The target was an FkbM family methyltransferase from Alphaproteobacteria.

Target sequence: MADYKPRTLVEKALDRLQHLDNRIGHSAARKLGRRYRKRAADDFAAVLQTIGPGDIVFDLGANVGEVTQLFAATGATVHAFEPDPVTFAHLETNVGALPNVVLHAQAVGAERGTVKLMRSKGFMSDFARYSVASTVIFDTARVDPALTVEVEMVSFRDIVELAKGRIALVKMDIEGAELQILDMLADAPDLLARIDTLFVETHQHLRPADTQHILKLREWAASFAQPDINLHWH

Starting nanobody, numbered sequentially along its chain: QVQLQESGGGLVQAGGSLRLSCAASGSDVDEYWMTWYRQAPGKQREWVATMTPSGYVIYASSVEGRFTLSRDNAKNTVYLQMNSLKPEDTAVYYCNLFEDGSSYWGQGTQVTVSS

A model of the two together, with the target as the first chain:
């Protein structure tokens, strides 16, 4: 799937202005980014309408289950992954009784392991920001050891094997492991062949040092006719 | 601070109509996924309909063709028009605003459909 490009006169103007190193340029970049996120949301909703009973979908980083609920409403089998026990308890309350939802209290990464989920003091008010982002990349002084928890991490390859056929849709929003999984997928055509559509939030705004890496991955993603890979999920 | 206020619930006879409103403050409704859920006593919360930031709408199969989700950006309000109401539509209806792992809920509005 080709990467998003400016389409309307407004978007083309925003694209030109975003290169200015001033308030006008920064505003244009934010407005253009919002438009691309809106396209990704519409493309995601359109894919959901094609999904039904007999299909398999993966919700990686399910959080409290908002996207899991949308997946479940299609009638597909939903595998939802959320490693944080506090967040998982909310997820289970919200979607755990739905007959087509299978819950997994595990982190998903490129490789198997055990990881610490490092939580900030703001965890209960903004835990989606902090629940996974600290687990794989580093331990830092901004976390409270009393808020950390060790969790099992399964590999992306392991979770693909849960499906007995093609996976219609994968949503990946797992704050910290996305780029490593995408790098692994670049060398795993057998896994790519199992997936129809993949939406990934790369968290580019939180990882400026990874900008060039993300741009390479977007070019790689655009090189496929199948699967459709969208790196603008937000 | 994002806040949501539902209104428009009430008692209605089967076959009747109601329009629910969800007024938002602290954020713009066209920047978020706007969702209606409902919950009957003793049952799981059920997804009803979702509107994307651009206005694309998807519906649960149990309400498709009967319910219409719309919005008015000038009033920063989302509407659920509910037609051909059935007793099984009886529930508390909740508006949800969702973005960036953050989720905001209204207090709910009661809809009761009598036979």
């Amino acid at each position: 799937m080709a990467d998003y490009k400016p389409r309307t006169l407004v978007e083309k103007a925003l694209d030109r202005l975003q290169h200015l190193d001033n308030r006008i340029g920064h505003s244009a970049a934010r407005k253009l980014g919002r438009r691309y996120r809106k396209r990704a949301a519409d493309d995601f909703a359109a894919v959901l309408q094609t999904i039904g009973p007999g299909d398999i979908v993966f919700d990686l980083g399910a959080n409290v289950g908002e996207v899991t609920q949308l997946f479940a409403a299609t009638g597909a089998t939903v595998h939802a992954f959320e490693p944080d026990p506090v967040t998982f308890a909310h997820l289970e309350t919200n979607v755990g009784a739905l007959p087509n939802v299978v819950l997994h209290a595990q982190a998903v990464g490129a490789e198997r392991g055990t990881v610490k989920l490092m939580r900030s003091k703001g965890f209960m008010s903004d835990f989606a920001r902090y629940s996974v982002a600290s687990t794989v990349i580093f331990d830092t002084a901004r976390v409270d050891p009393a808020l950390t928890v060790e969790v099992e991490m399964v590999s992306f390859r392991d979770i693909v094997e849960l499906a007995k056929g093609r996976i219609a849709l994968v949503k990946m929003d797992i704050e910290g492991a996305e780029l490593q999984i995408l790098d692994m997928l670049a060398d795993a055509p057998d896994l790519l062949a199992r997936i129809d559509t993949l939406f990934v939030e790369t968290h580019q705004h939180l990882r400026p040092a990874d900008t060039q890496h993300i741009l390479k991955l977007r070019e790689w993603a655009a090189s496929f006719a199948q699967p459709d890979i969208n790196l603008h999920w937000h | 601070q994002v806040q949501l206020q539902e209104s428009g619930g009430g008692l209605v006879q089967a076959g009747g109509s109601l329009r629910l409103s969800c007024a938002a403050s602290g954020s713009d409704v066209d920047e978020y996924w706007m969702t209606w859920y409902r919950q009957a006593p003793g049952k799981q919360r059920e997804w009803v309909a979702t509107m994307t930031p651009s206005g694309y709408v998807i519906y649960a199969s149990s309400v498709e063709g009967r319910f219409t989700l719309s919005r008015d950006n000038a009033k920063n309000t989302v509407y659920l028009q509910m037609n051909s109401l059935k007793p099984e539509d009886t529930a508390v209806y909740y508006c949800n605003l969702f973005e960036d792992g953050s989720s905001y809920w209204g207090q709910g509005t009661q809809v009761t459909v009598s036979s």

All structures and binding effects here were computed, and confirming them would take experiments.

Trial 1 made the edit Y56S in the binder's CDR2 and was predicted to weaken binding. The tyrosine had lain against target A45, A46 and Q49, hydrogen bonding to Q49. Serine bonded to target D42 instead, and binder I58 also lost touch with Q49. The new bond apparently did not repay the lost packing.

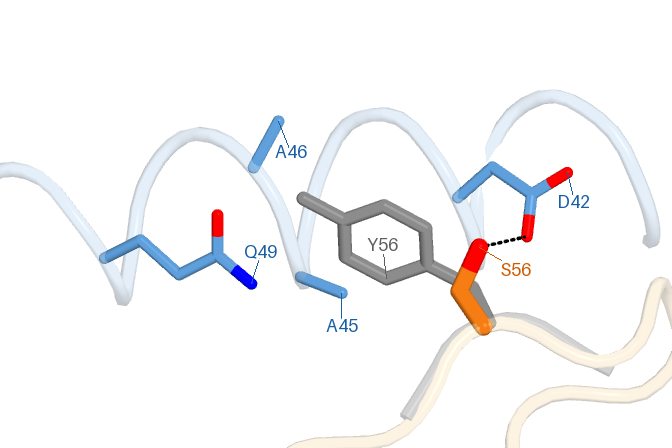
Y56S beside target D42, A45, A46 and Q49, with the old side chain gray, the new one orange and target residues blue. Each close-up shows one of several predicted models, with close polar atoms joined by dashes; only those that persist from model to model count as bonds in the text.

Trial 2, W33F in CDR1, gave a poorer predicted binder. Tryptophan had nestled among target A41, F44, L70 and W233, whereas phenylalanine reached only A41 and W233. Binder D100 also let go of target H234. The smaller ring probably could not span this hydrophobic patch.

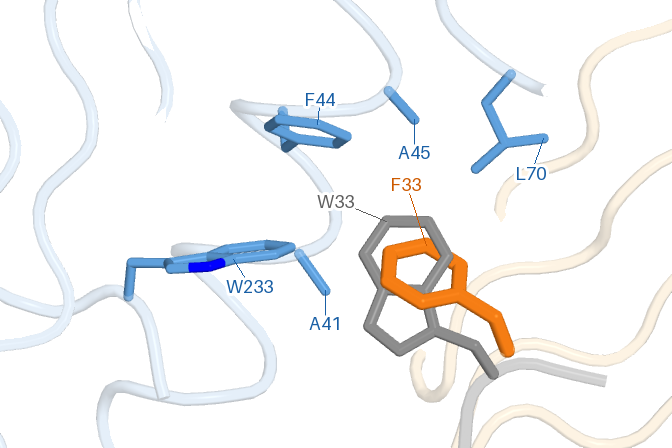
W33F among target A41, F44, A45, L70 and W233.

With Y56G, in trial 3, the nanobody was expected to be a much weaker binder. No reliable bound structure emerged. Glycine could supply neither tyrosine's packing nor serine's hydroxyl, which may explain the larger loss.

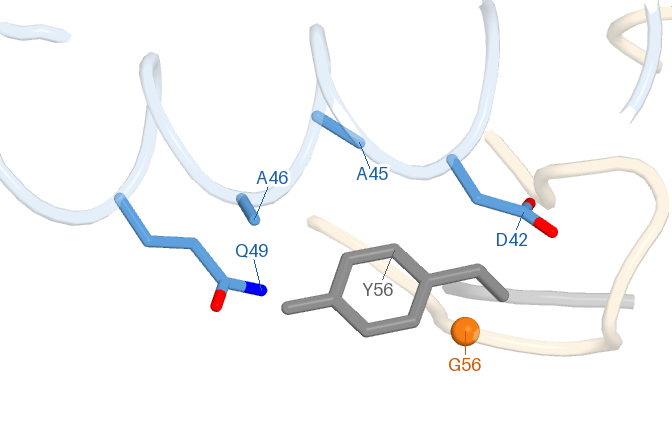
Y56G near target D42, A45, A46 and Q49.

In trial 4, the CDR3 edit D100S was predicted to strengthen binding. Aspartate had put a negative charge close to target E201. Serine stayed against target H234 and hydrogen bonded to target D173, while binder E99 took up a hydrogen bond to H234. Relief of repulsion in this acidic region was a likely cause. This variant became the best design so far.

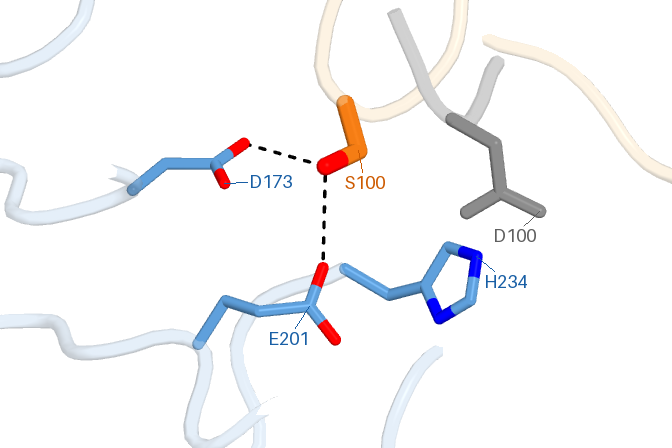
D100S with target D173, E201 and H234.

Trial 5 added W33Y to that design and produced a far poorer predicted binder. Of tryptophan's hydrophobic partners, tyrosine kept only target L70. Binder T52 lost its hydrogen bond to target D42, and a new salt bridge from binder E99 to target R37 did not compensate. A smaller, more polar ring seemed ill suited to the patch.

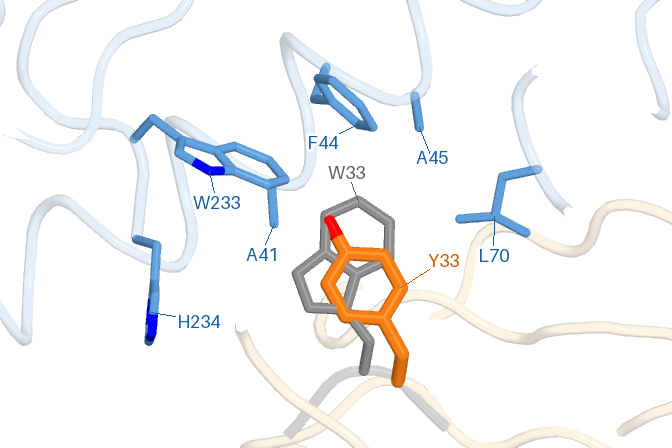
W33Y amid target A41, F44, L70 and W233.

S103F, in CDR3, was trial 6 and was predicted to weaken binding greatly. Serine's hydrogen bond to target E66 gave way to a ring resting on target V64 and E66. Elsewhere, binder W33, P53 and F98 lost contact with target F44, A41 and V67, respectively, suggesting that the added bulk disturbed the wider fit.

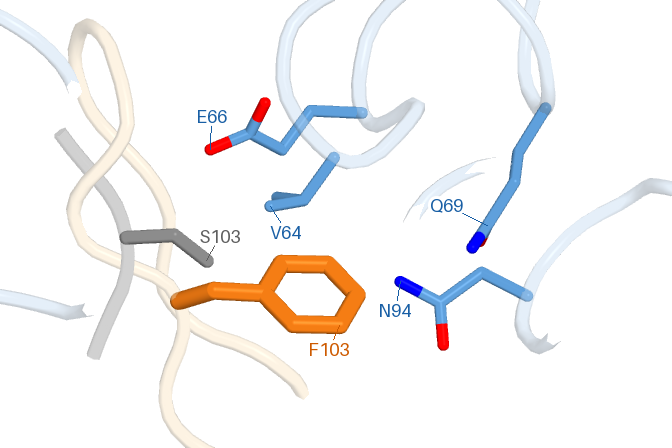
S103F next to target V64, E66, Q69 and N94.

Trial 7 tried S103D, which was expected to make a weaker binder. Aspartate lost the hydrogen bond and only grazed target V64, E66 and Q69, while the binder's framework gave up packing against target Q69, L70 and A97. Replacing a hydrogen bond donor with a negative charge plausibly made a poor partner for E66.

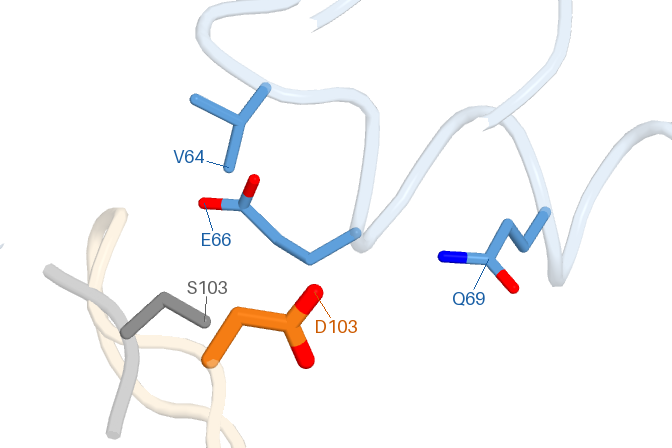
S103D alongside target V64, E66 and Q69.

A far poorer predicted binder came from trial 8, P53W in CDR2. Proline had fitted against K38 and A41 on a target helix, and the variant could not be placed with any certainty. There was probably too little room there for an indole, and the loop may also have needed proline's rigidity.

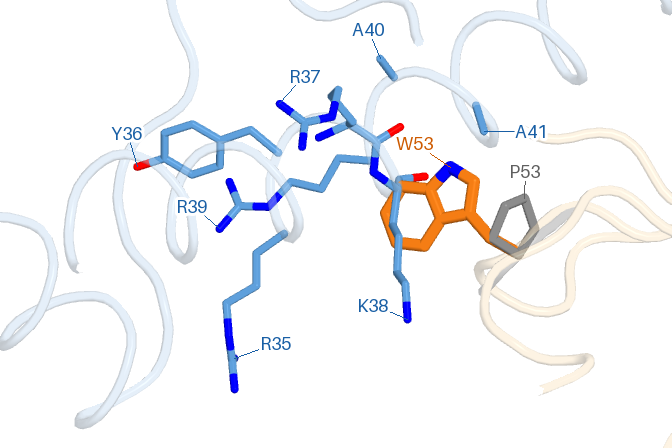
P53W overlaid on the earlier design's pose, beside target residues R35 through A41.

Trial 9 combined E31D+S100G+G101N and was predicted to weaken binding. In CDR1, the shorter D31 lost the salt bridge to target K38. In CDR3, G100 gave up the bond to target D173 and scarcely met target H234, although N101 gained packing against target N63 and V132. The losses seemed to outweigh the gain, but no single edit could be blamed.

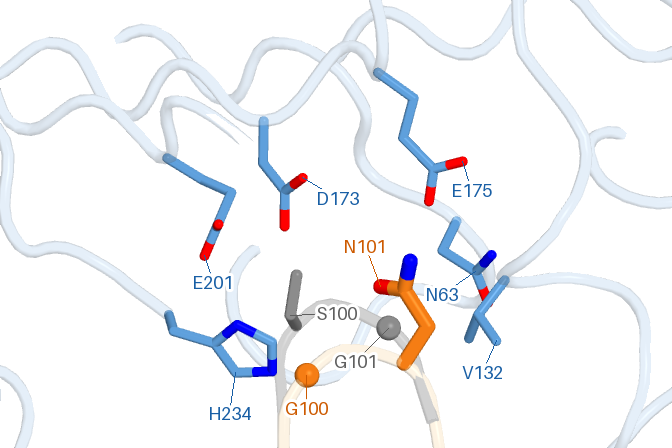
G101N and S100G with target N63, V132, D173 and H234.

The T52R variant of trial 10 was expected to be a much weaker binder. This CDR2 threonine had touched target A41 and hydrogen bonded to target D42. Arginine might in principle pair with D42, but no dependable complex was obtained, perhaps because the side chain was too long for so close an approach to the helix.

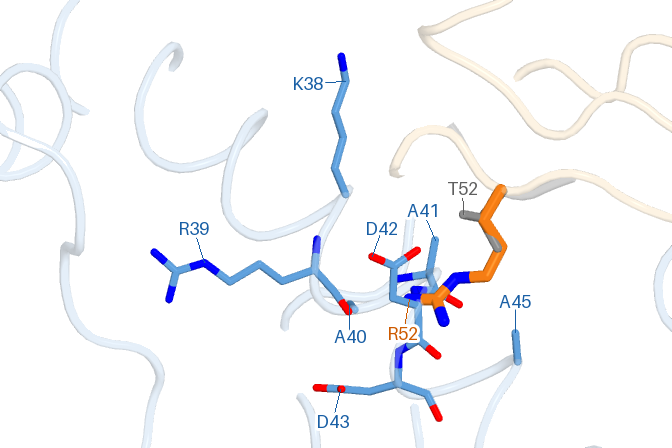
T52R superimposed on the earlier design's pose, near target K38, A41, D42 and D43.

In trial 11, W33V was predicted to weaken binding sharply. The binding geometry was left uncertain, but a short, branched side chain was unlikely to cover the surface tryptophan had. Together with the phenylalanine and tyrosine results, this suggested that the site needed the size of the indole as well as hydrophobicity.

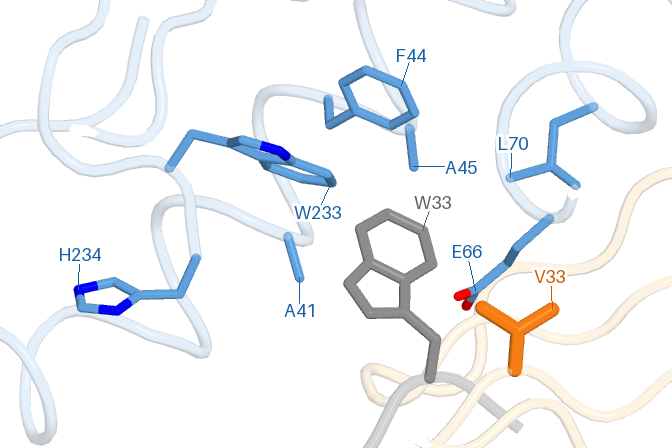
W33V with target A41, F44, L70 and W233.

Trial 12, I58T+S100T+S103N, yielded a much poorer predicted binder. The original residues had contacted target Q49 through I58, target D173 and H234 through S100, and target E66 through S103. With no trustworthy structure for the variant, contacts could not explain why these modest changes cost so much.

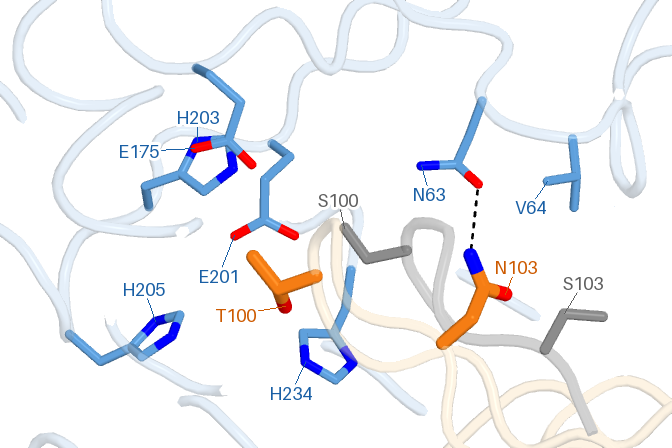
S100T and S103N near target N63, V64, E201 and H234.

D30Y+G101F+S103R followed in trial 13 and was expected to give a far weaker binder. Binder R103 formed a salt bridge with target E66 and hydrogen bonds with target N63 and S131, and binder F101 leaned on target R142 and H205. However, CDR1 lost its backbone hydrogen bond and salt bridge to target K38, and binder E99 left target H234. The larger residues appeared to win new contacts at the expense of more useful ones.

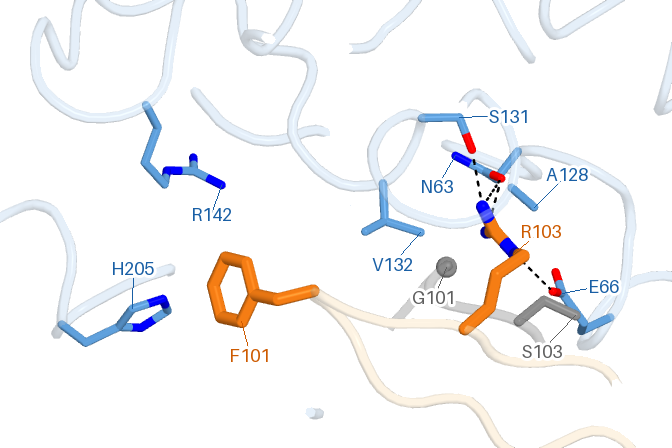
S103R and G101F among target N63, E66, S131, R142 and H205.

Trial 14 changed CDR3 with F98I+S100F+G101D and was predicted to weaken binding severely. No convincing bound arrangement was found. The edits removed the ring that had lain against target E66 and V67, put bulk where serine had met target D173 and H234, and added a negative charge to a loop facing acidic residues. Any of these could have contributed.

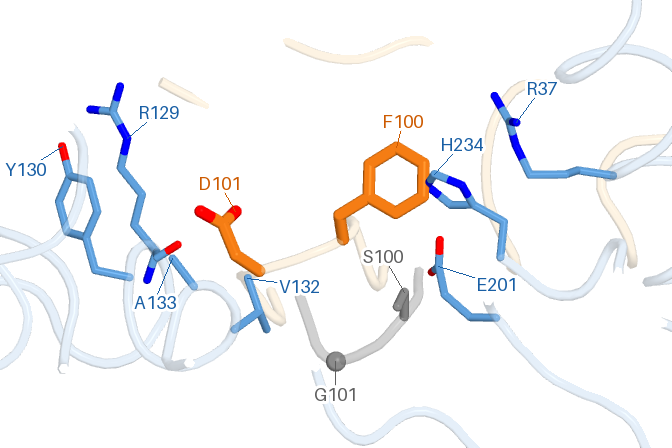
S100F and G101D placed on the earlier design's pose, with target R37, R129, V132, E201 and H234.

Trial 15 joined E31D+Y56S+E99D and gave a better predicted binder. Binder residue 31 switched its salt bridge from target K38 to R34. S56 traded tyrosine's contacts for a hydrogen bond to target D42, and binder I58 gained packing against target A45. D99 kept hold of target H234, though binder S100 lost its bond to target D173.

Y56S had hurt alone, and E31D had been part of a losing combination, so context seemed to matter. Perhaps I58 now covered some of the surface that tyrosine vacated, but no edit could take sole credit. All three were carried forward with D100S in the best design so far.

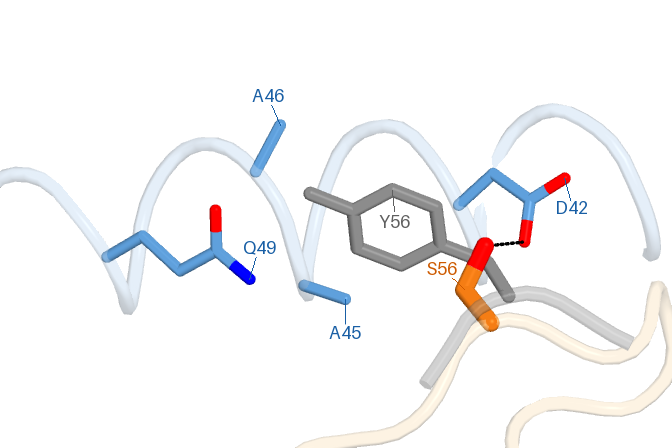
Y56S facing target D42, A45, A46 and Q49.

With S54G in CDR2, the design of trial 16 was expected to be a stronger binder. Glycine gave up serine's hydrogen bond to target D42 and made little contact itself. Yet the backbone of binder S56 now bonded to D42, binder W33 bonded to the backbone of target H234, and binder D31 settled against target R34. Glycine's small size and flexibility may have let the loops seat better, and the edit was kept.

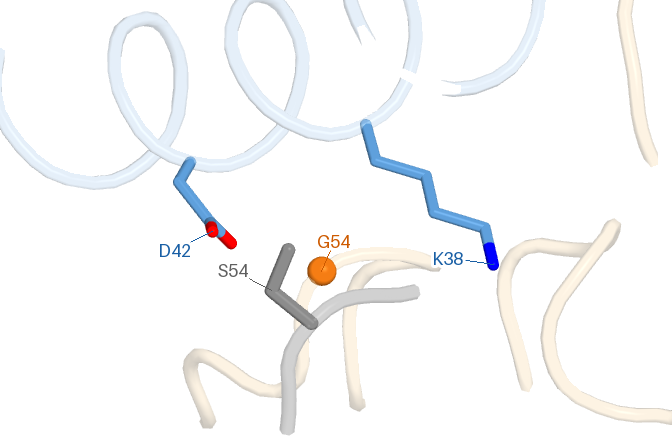
S54G beside target K38 and D42.

Trial 17, S100N, was predicted to leave binding about the same. Serine had by then been hydrogen bonding to target E201 and H234, whereas asparagine only rested against H234. Binder D31 and W33 lost some contacts, while binder Y37 gained one with target Q69. Avoiding negative charge at position 100 may have mattered more than any particular bond. Serine was retained.

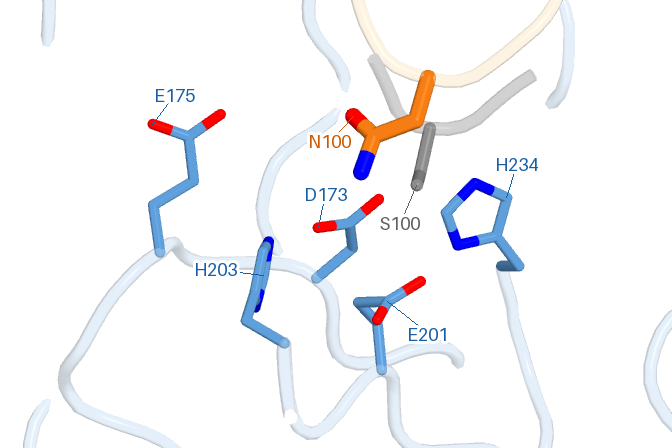
S100N among target D173, E175, E201, H203 and H234.

The best design overall carried E31D+S54G+Y56S+E99D+D100S. It was a far better predicted binder than the start, and its interface was modelled with confidence.

Final sequence: QVQLQESGGGLVQAGGSLRLSCAASGSDVDDYWMTWYRQAPGKQREWVATMTPGGSVIYASSVEGRFTLSRDNAKNTVYLQMNSLKPEDTAVYYCNLFDSGSSYWGQGTQVTVSS

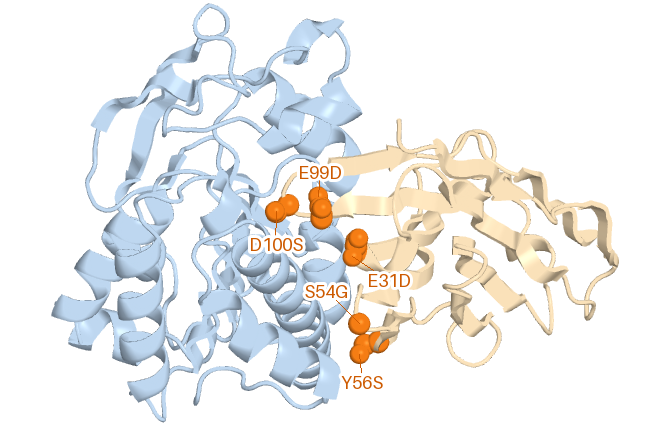
The whole final complex, with the target pale blue, the binder pale orange and side chains that differ from the start as orange spheres.

Against this target, the predictions favored tryptophan at binder position 33, spanning target A41, F44, L70 and W233. Binder W47 and F98 added packing on the target stretch from E66 to A73. In CDR2, they favored the compact set T52, P53, G54 and S56, which fitted against target K38 and A41 and supplied hydrogen bonds to target D42, with binder I58 covering target A45. Serine at 56 appeared in an improved design only in company with other edits.

Around this core, the favored design had acidic residues at 30 and 31 facing target K38 and R34, and aspartate at 99 holding target H234. The predictions preferred a small, neutral, polar residue at 100 near target E201, and serine at 103 bonding to target E66. They disfavored shrinking binder W33, adding bulk at 52, 53 or 103, stripping the side chain from 56, and placing negative charge at 100 or 103.